Point mutations in a minibinder against a Parcubacteria helix-turn-helix protein

The target, a helix-turn-helix type 11 domain-containing protein from the unclassified Parcubacteria group, presents a largely helical site where leucines, isoleucines and valines lie among charged side chains. A binder has to cover the nonpolar surface while accommodating the charges beside it. All structures and binding outcomes here are computed, with no experimental measurement behind them.

Target sequence: MKSTQILKEISQLILSVEDSSIQKIDKLKLIKVLFAIKLKLIEFLEKELKIEAKVIYRASVARNTNNNIQMLNKYDLIMQFIKNNSGRVSAAELLSLGITGRSLRRYIKNLIDGRKIKIEKSGRNYFYLLA

Starting binder, 86 residues: DDDFEEERFELYEELFEDLFKLIFLIKELVKDSDTSDDDIYPIYKRAFDLFFRFFLRFLAAFPDNSDTREYFRRFFRFLRRALRRR

Co-folded model of the target and the binder:
């Protein structure tokens, strides 16, 4: 809507230049630049519509989830990672998920308390297993 | 996603460069033209309004980008020079 209005204003500006007493060579220079702007703005509109569609999709996903689902998504991420690694992972491997160490410790504690995973000591290392 | 946002930022940059060219061309016409102020000033005002409206969209889209701050400084330098001379 706003971008469509801008296209109309550029077209009106081109007409104003054509109708003016500006010398022909200078009119042609201005119209060339204005037309280049108009064409690039059309391309911009196309890409902006693609971005808006992507944003609308992400917002639709977010509306289908509540505030607790971001934490649930982290729990699902940890559980799926353990499953994908034969049901057994080290603490170091869990850090590769990009979750901060403080948050990771909180999530692990909650998963152990909820009996979703368990801890195993093997030598000097601790491992987390599906319960 | 980062590539898509980079393409969007590059389109803004290209549009700004053309808008700067437009303002520069109109400034040269005001400076050197025999054309009446009554003909040129409305065109100049429309071009500035277009530039300013697009500049606000750019700031809203990329508020924390360091290149956006560079374009902000460049925009206000251009605006001052354009308004200082007819």
């Amino acid at each position: 809507m706003k971008s469509t209005q801008i296209l109309k204003e550029i077209s009106q500006l081109i007409l104003s230049v054509e109708d003016s007493s500006i010398q022909k060579i200078d009119k042609l220079k201005l119209i060339k630049v204005l037309f280049a702007i108009k064409l690039k703005l059309i391309e911009f509109l196309e890409k902006e519509l693609k971005i808006e569609a992507k944003v609308i999709y992400r917002a639709s996903v977010a509306r289908n989830t509540n505030n607790n689902i971001q934490m649930l998504n982290k729990y699902d991420l940890i559980m799926q990672f353990i499953k994908n690694n034969s049901g057994r992972v080290s603490a170091a491997e869990l850090l590769s998920l990009g979750i901060t160490g403080r948050s990771l410790r909180r999530y692990i504690k909650n998963l152990i308390d909820g009996r979703k995973i368990k801890i195993e000591k093997s030598g000097r290392n601790y491992f987390y297993l599906l319960a | 996603d980062d590539d898509f946002e980079e393409e969007r930022f590059e389109l803004y940059e290209e549009l700004f460069e053309d808008l700067f060219k437009l303002i520069f061309l109109i400034k040269e016409l005001v400076k050197d033209s025999d054309t009446s102020d009554d003909d040129i000033y409305p065109i100049y005002k429309r071009a500035f309004d277009l530039f300013f409206r697009f500049f606000l969209r750019f700031l809203a889209a990329f508020p924390d980008n360091s290149d956006t701050r560079e374009y902000f400084r460049r925009f206000f330098r251009f605006l001052r020079r354009a308004l200082r001379r007819r």

Each mutant is made from and compared with the incumbent, the best design so far, which is initially the starting binder.

Mutant 1. T35H replaces a binder loop threonine that rests against target Ile22. Relative to the incumbent, the mutation is predicted to disfavor complex formation. No reliable pose emerges, so its contacts are unknown. The imidazole ring may fit poorly where the smaller, branched threonine meets the target's loop.

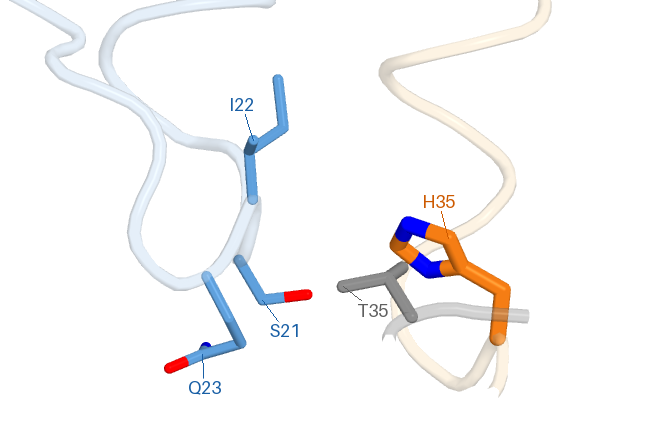
T35H near target Ser21, Ile22 and Gln23, with the old side chain gray, the new one orange and target residues blue. These views use one predicted model apiece and draw its polar contacts as dashes; the text counts only contacts that most of the models share.

Mutant 2. The binder is changed by R57H in helix 2, where arginine hydrogen-bonds to target Ser3 and forms a salt bridge with target Glu48. The predicted result is essentially no net effect on binding. His57 instead packs against target Met1 and hydrogen-bonds to its backbone, while binder Leu15 loses contact with target Lys40. Arginine's polar contacts appear replaceable, and the incumbent stays.

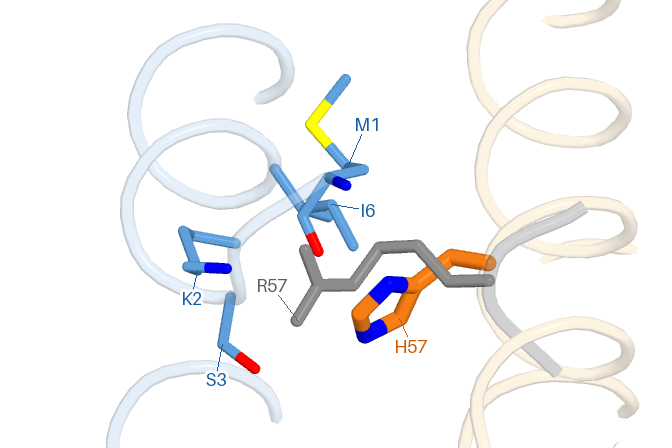
R57H with target Met1, Lys2, Ser3 and Ile6, the old binder superposed on the new pose.

Mutant 3. D39R reverses the charge of a helix 2 aspartate that hydrogen-bonds to target Ser21. In the prediction, engagement with the target fades. The complex cannot be placed with confidence. Arginine is longer and cannot accept a hydrogen bond as a carboxylate does, either of which could matter beside this serine.

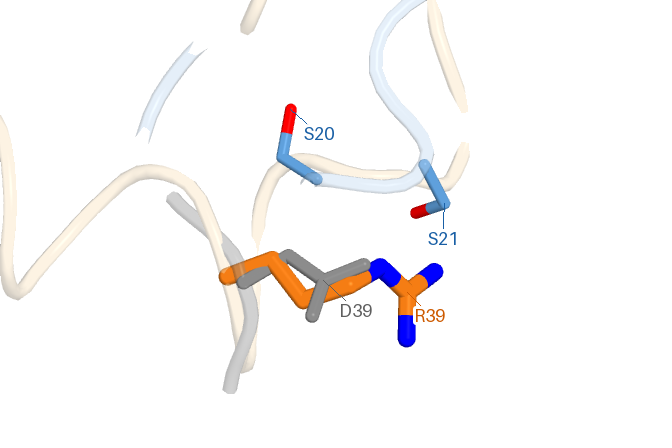
D39R beside target Ser20 and Ser21.

Mutant 4. I43K alters a helix 2 isoleucine lying against target Leu13, Ser16 and Val17. Predicted affinity decreases relative to the incumbent, and no dependable pose is found. A likely cause is the cost of stripping water from a charged amine on a mostly nonpolar patch.

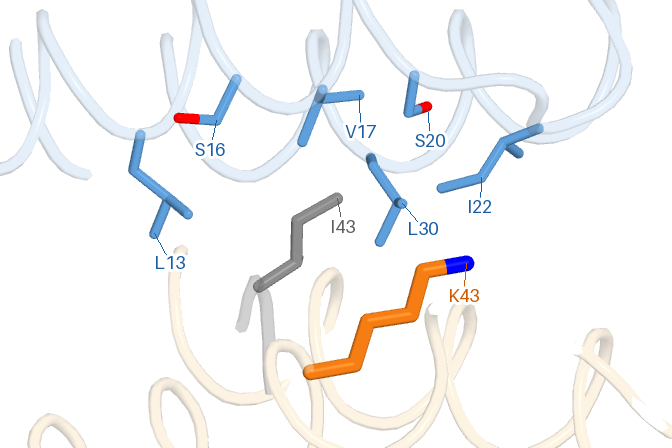
I43K among target Leu13, Ser16, Val17, Ser20, Ile22 and Leu30.

Mutant 5. I40T shortens the helix 2 residue that packs against target Ile22. The model gives a regression from the incumbent and leaves the binding geometry uncertain. Threonine keeps the branching but offers less hydrocarbon and adds a hydroxyl, probably a poorer match for the target's isoleucine.

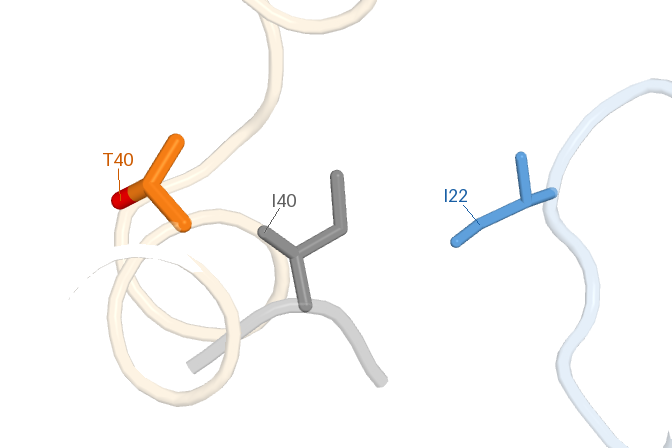
I40T next to target Ile22.

Mutant 6. E14A removes a helix 1 carboxylate that only grazes target Lys40. The mutation is predicted to disfavor association, and no trustworthy pose results. So faint a contact does not explain the loss, although longer-range attraction to the target's lysines may contribute.

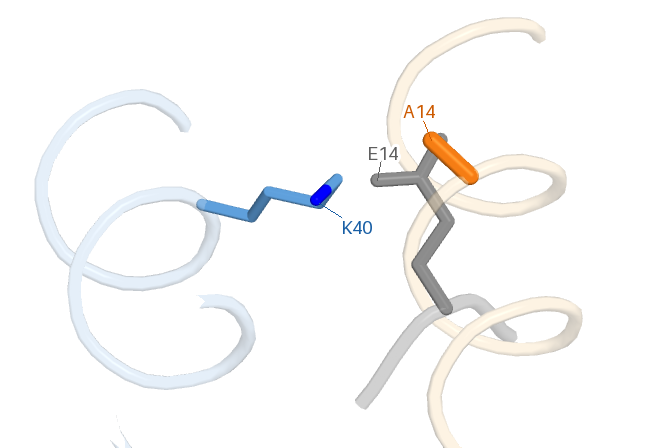
E14A near target Lys40.

Mutant 7. The binder is changed by Y12D, at a helix 1 tyrosine that packs against target Phe44. Impaired binding is predicted, with no well-defined complex. Aspartate puts a short, charged group where a ring meets a ring, and presumably cannot cover the phenylalanine or reach as far as tyrosine.

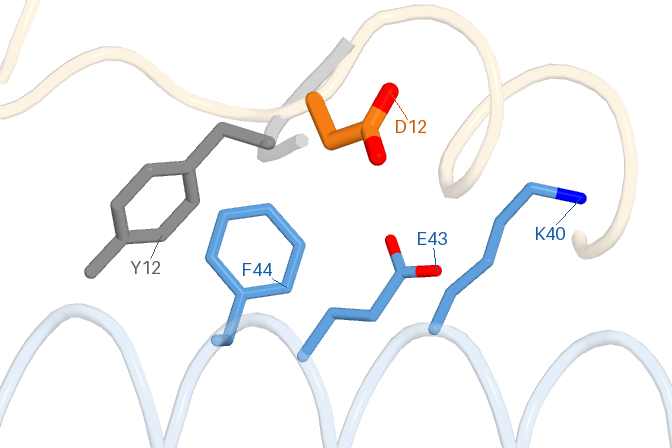
Y12D with target Lys40, Glu43 and Phe44.

Mutant 8. I43A trims the binder isoleucine that contacts target Leu13, Ser16 and Val17 down to a methyl group. Modelled engagement weakens, and the pose is unresolved. Alanine introduces no charge, so together with I43K this suggests that the position needs nonpolar bulk.

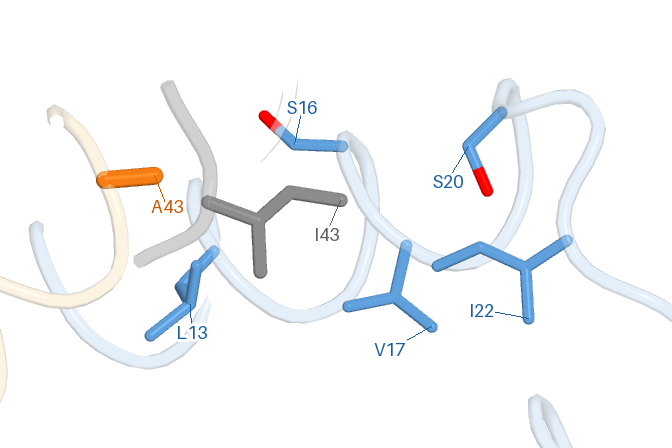
I43A facing target Leu13, Ser16, Val17, Ser20 and Ile22.

Mutant 9. I40L exchanges the binder isoleucine against target Ile22 for its isomer. Predicted affinity roughly matches that of the incumbent, which is retained. Leu40 keeps the Ile22 contact. Set beside I40T, this implies that size and hydrophobicity matter more here than the position of the branch.

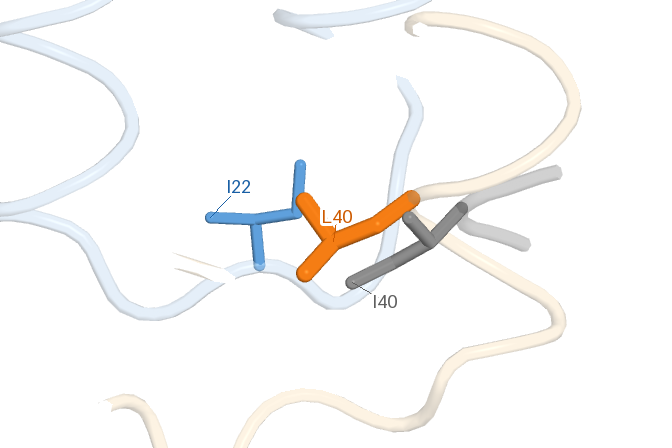
I40L next to target Ile22.

Mutant 10. I43L makes the same exchange at the binder position facing target Leu13, Ser16 and Val17. The calculation shows little change, and the incumbent stands. Leu43 packs only against Val17. Elsewhere, binder Phe54 gains contacts with target Ile6 and Leu41, and binder Asp39 packs against target Ser21, while binder Leu15 loses target Leu41 and Phe44. Leucine probably supplies the nonpolar bulk that alanine and lysine do not.

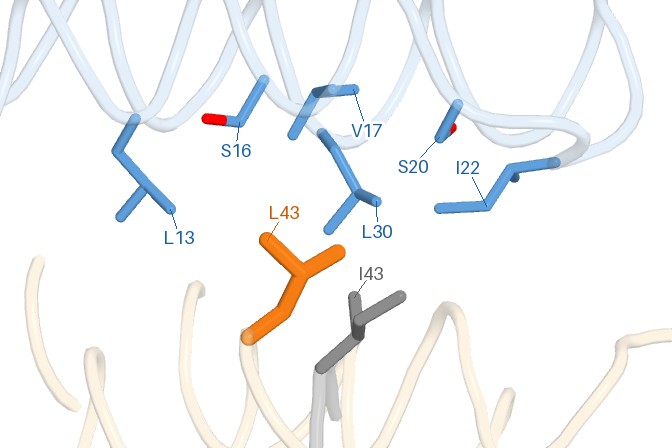
I43L among target Leu13, Ser16, Val17, Ser20, Ile22 and Leu30.

Mutant 11. R57D reverses the charge of the binder arginine that bonds to target Ser3 and Glu48. The mutation is predicted to favor complex formation, and this mutant becomes the incumbent. Asp57 packs against target Lys2 and forms a salt bridge with it. Binder Leu50 gains contacts with target Ile6 and Glu9, while binder Leu11 loses target Lys47 and binder Leu15 loses target Lys40 and Phe44. Pairing with Lys2, which neither arginine nor histidine achieves, may account for the gain, though the repacking could share in it.

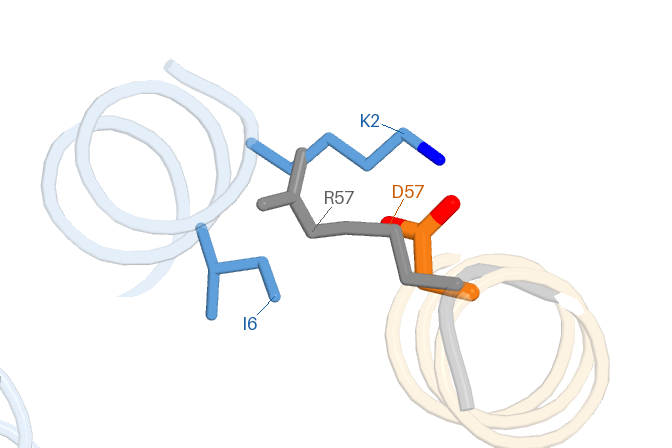
R57D with target Lys2 and Ile6, the old binder superposed on the new pose.

Mutant 12. The binder, now carrying Asp57, is changed by L50E, at a helix 2 leucine that packs against target Ile6, Glu9 and Ile10. A large enhancement of binding is predicted, making L50E/R57D the incumbent. The binder adopts a different pose, in which Glu50 lies against target Glu9 with the two negative charges close together. That contact should be repulsive and does not explain the gain. The benefit more plausibly comes from the new arrangement of the whole interface.

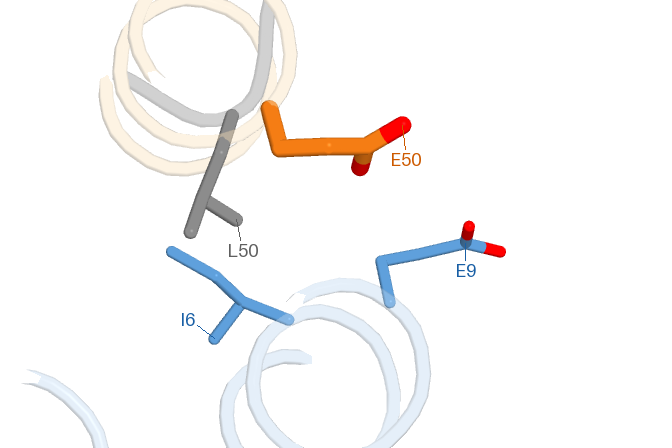
L50E with target Ile6 and Glu9, the old binder superposed on the new pose.

Mutant 13. E6W puts a large aromatic residue in helix 1, replacing a glutamate that just brushes target Thr100 and Ser103. Predicted engagement remains about steady, so the mutation is not kept. Trp6 finds no consistent partner, the pose shifts, and binder Leu19 loses contact with target Leu41. The position appears peripheral, leaving the added hydrophobic surface little to cover.

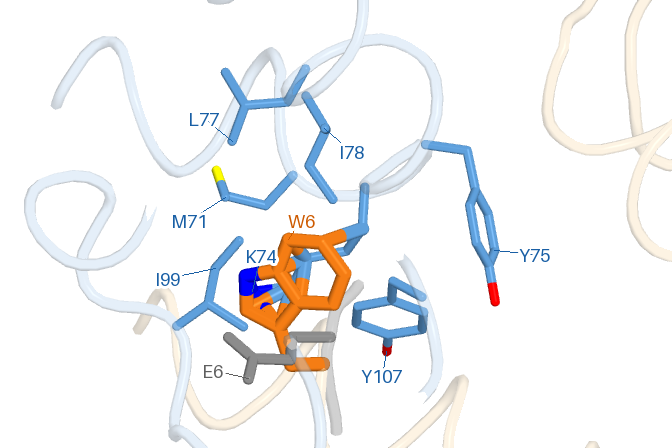
E6W with target Met71, Lys74, Tyr75, Leu77, Ile78, Ile99 and Tyr107, the old binder superposed on the new pose.

Mutant 14. A47T enlarges a helix 2 alanine that lightly touches target Leu13 and Leu34. Computed affinity falls sharply relative to the incumbent. Thr47 makes only marginal contact with those leucines and target Ile37. Binder Arg46 trades its hydrogen bond to target Ser16 for a salt bridge with target Glu9, and binder Asp1 gains a salt bridge with target Arg58. These changes do not readily explain so large a loss. A hydroxyl may be unwelcome among aliphatic residues, and threonine also favors helices less than alanine does.

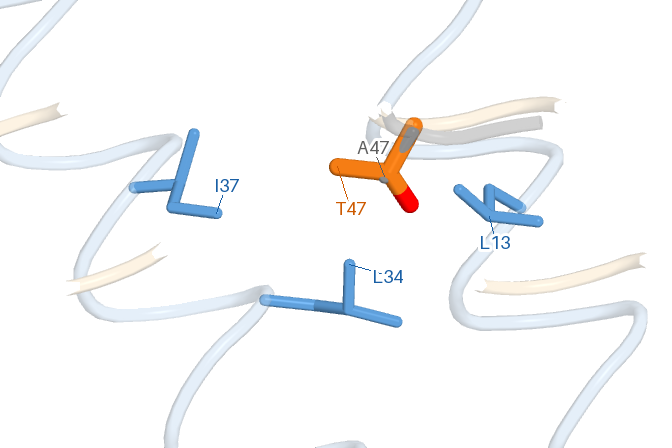
A47T facing target Leu13, Leu34 and Ile37.

Mutant 15. Y12F removes the hydroxyl from binder Tyr12, which in the incumbent's pose packs against target Phe44 and hydrogen-bonds to target Glu48. The prediction is a large regression, with no credible pose. Because the ring is preserved, the lost hydrogen bond is the likeliest cause. Aspartate, tried in the earlier design, provides neither the ring nor the donor.

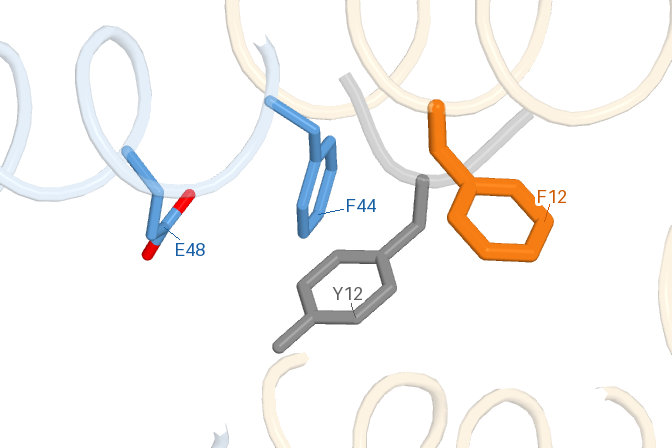
Y12F with target Phe44 and Glu48.

Mutant 16. D39E lengthens binder Asp39, which now has only slight contact with target Ser21 and Ile22. In the model, complex formation seems largely unaffected, and the incumbent is kept. Glu39 reaches Ser21 with a hydrogen bond, but binder Glu14 loses its salt bridge with target Lys47, so the changes may offset each other. Either acid appears acceptable here, unlike arginine in the starting design.

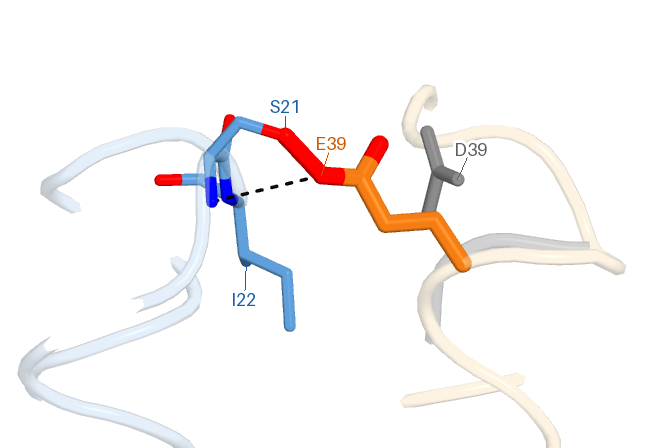
D39E beside target Ser21 and Ile22.

Mutant 17. The binder is changed by F4E, at a helix 1 phenylalanine that covers target Ile51 and Val55. Severe impairment of binding is predicted, and the binder has no reliable placement. Glutamate probably sacrifices the ring's packing while setting a charge against two aliphatic side chains.

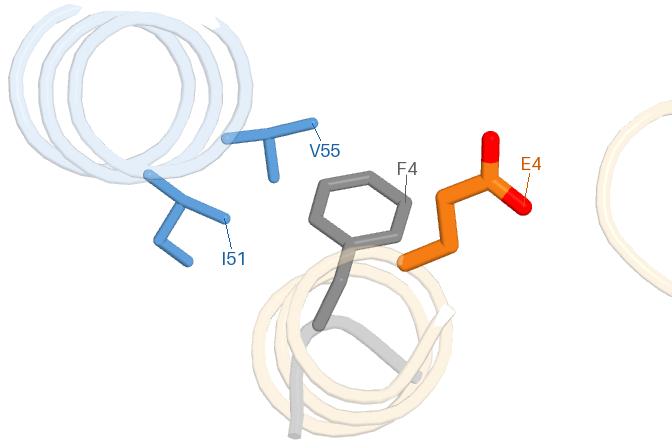
F4E facing target Ile51 and Val55.

Mutant 18. I26M replaces a helix 1 isoleucine that packs against target Val33 and Leu34. Modelled engagement stays about level, and the mutation is not adopted. Met26 retains both contacts, suggesting that a flexible nonpolar chain serves as well as a branched one.

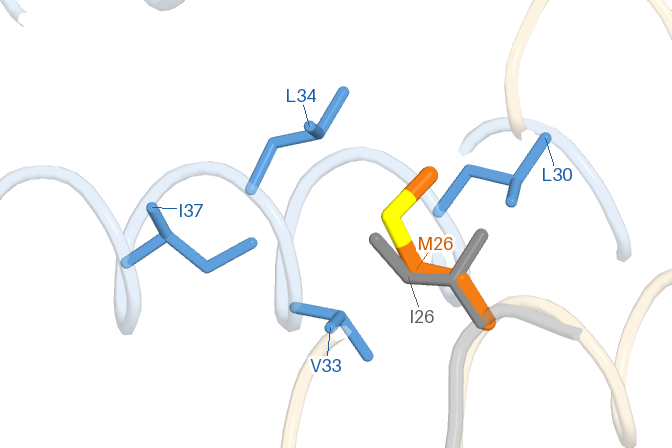
I26M with target Leu30, Val33, Leu34 and Ile37, the old binder superposed on the new pose.

The best design overall is L50E/R57D, which is predicted to bind far better than the starting binder and has a confidently modelled interface.

Final sequence: DDDFEEERFELYEELFEDLFKLIFLIKELVKDSDTSDDDIYPIYKRAFDEFFRFFLDFLAAFPDNSDTREYFRRFFRFLRRALRRR

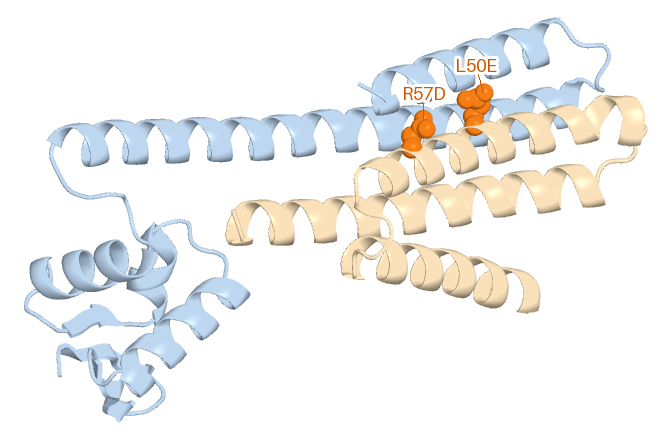
The whole final complex, with the target pale blue, the binder pale orange and the side chains changed by L50E/R57D as orange spheres.

The predictions favor a long hydrophobic face with polar contacts along its edges. In binder helix 1, they favor an aromatic residue at position 4 over target Ile51 and Val55, and tyrosine at 12 to meet both target Phe44 and Glu48. Binder leucines 11, 15, 19, 22, 25 and 29, none of them mutated here, line the target helix from Lys29 to Glu48, alongside isoleucine or methionine at 26. Binder Glu7, Glu14 and Asp18 pair with target Lys54, Lys47 and Lys40, respectively.

In the binder's loop and helix 2, the predictions favor threonine at 35 near target Ile22 and Asp26, an acid at 39, isoleucine or leucine at 40 and 43, and alanine at 47. Acids at 50 and 57 are also favored, but seemingly in the context of this pose: Glu50 sits beside a like charge, and Asp57's salt bridge with target Lys2 is not among the final contacts.

The changes to avoid, on these predictions, are charges at binder positions 4 and 43, smaller side chains at 40 and 43, histidine at 35, arginine at 39, threonine at 47, and loss of the Tyr12 hydroxyl or the Glu14 carboxylate.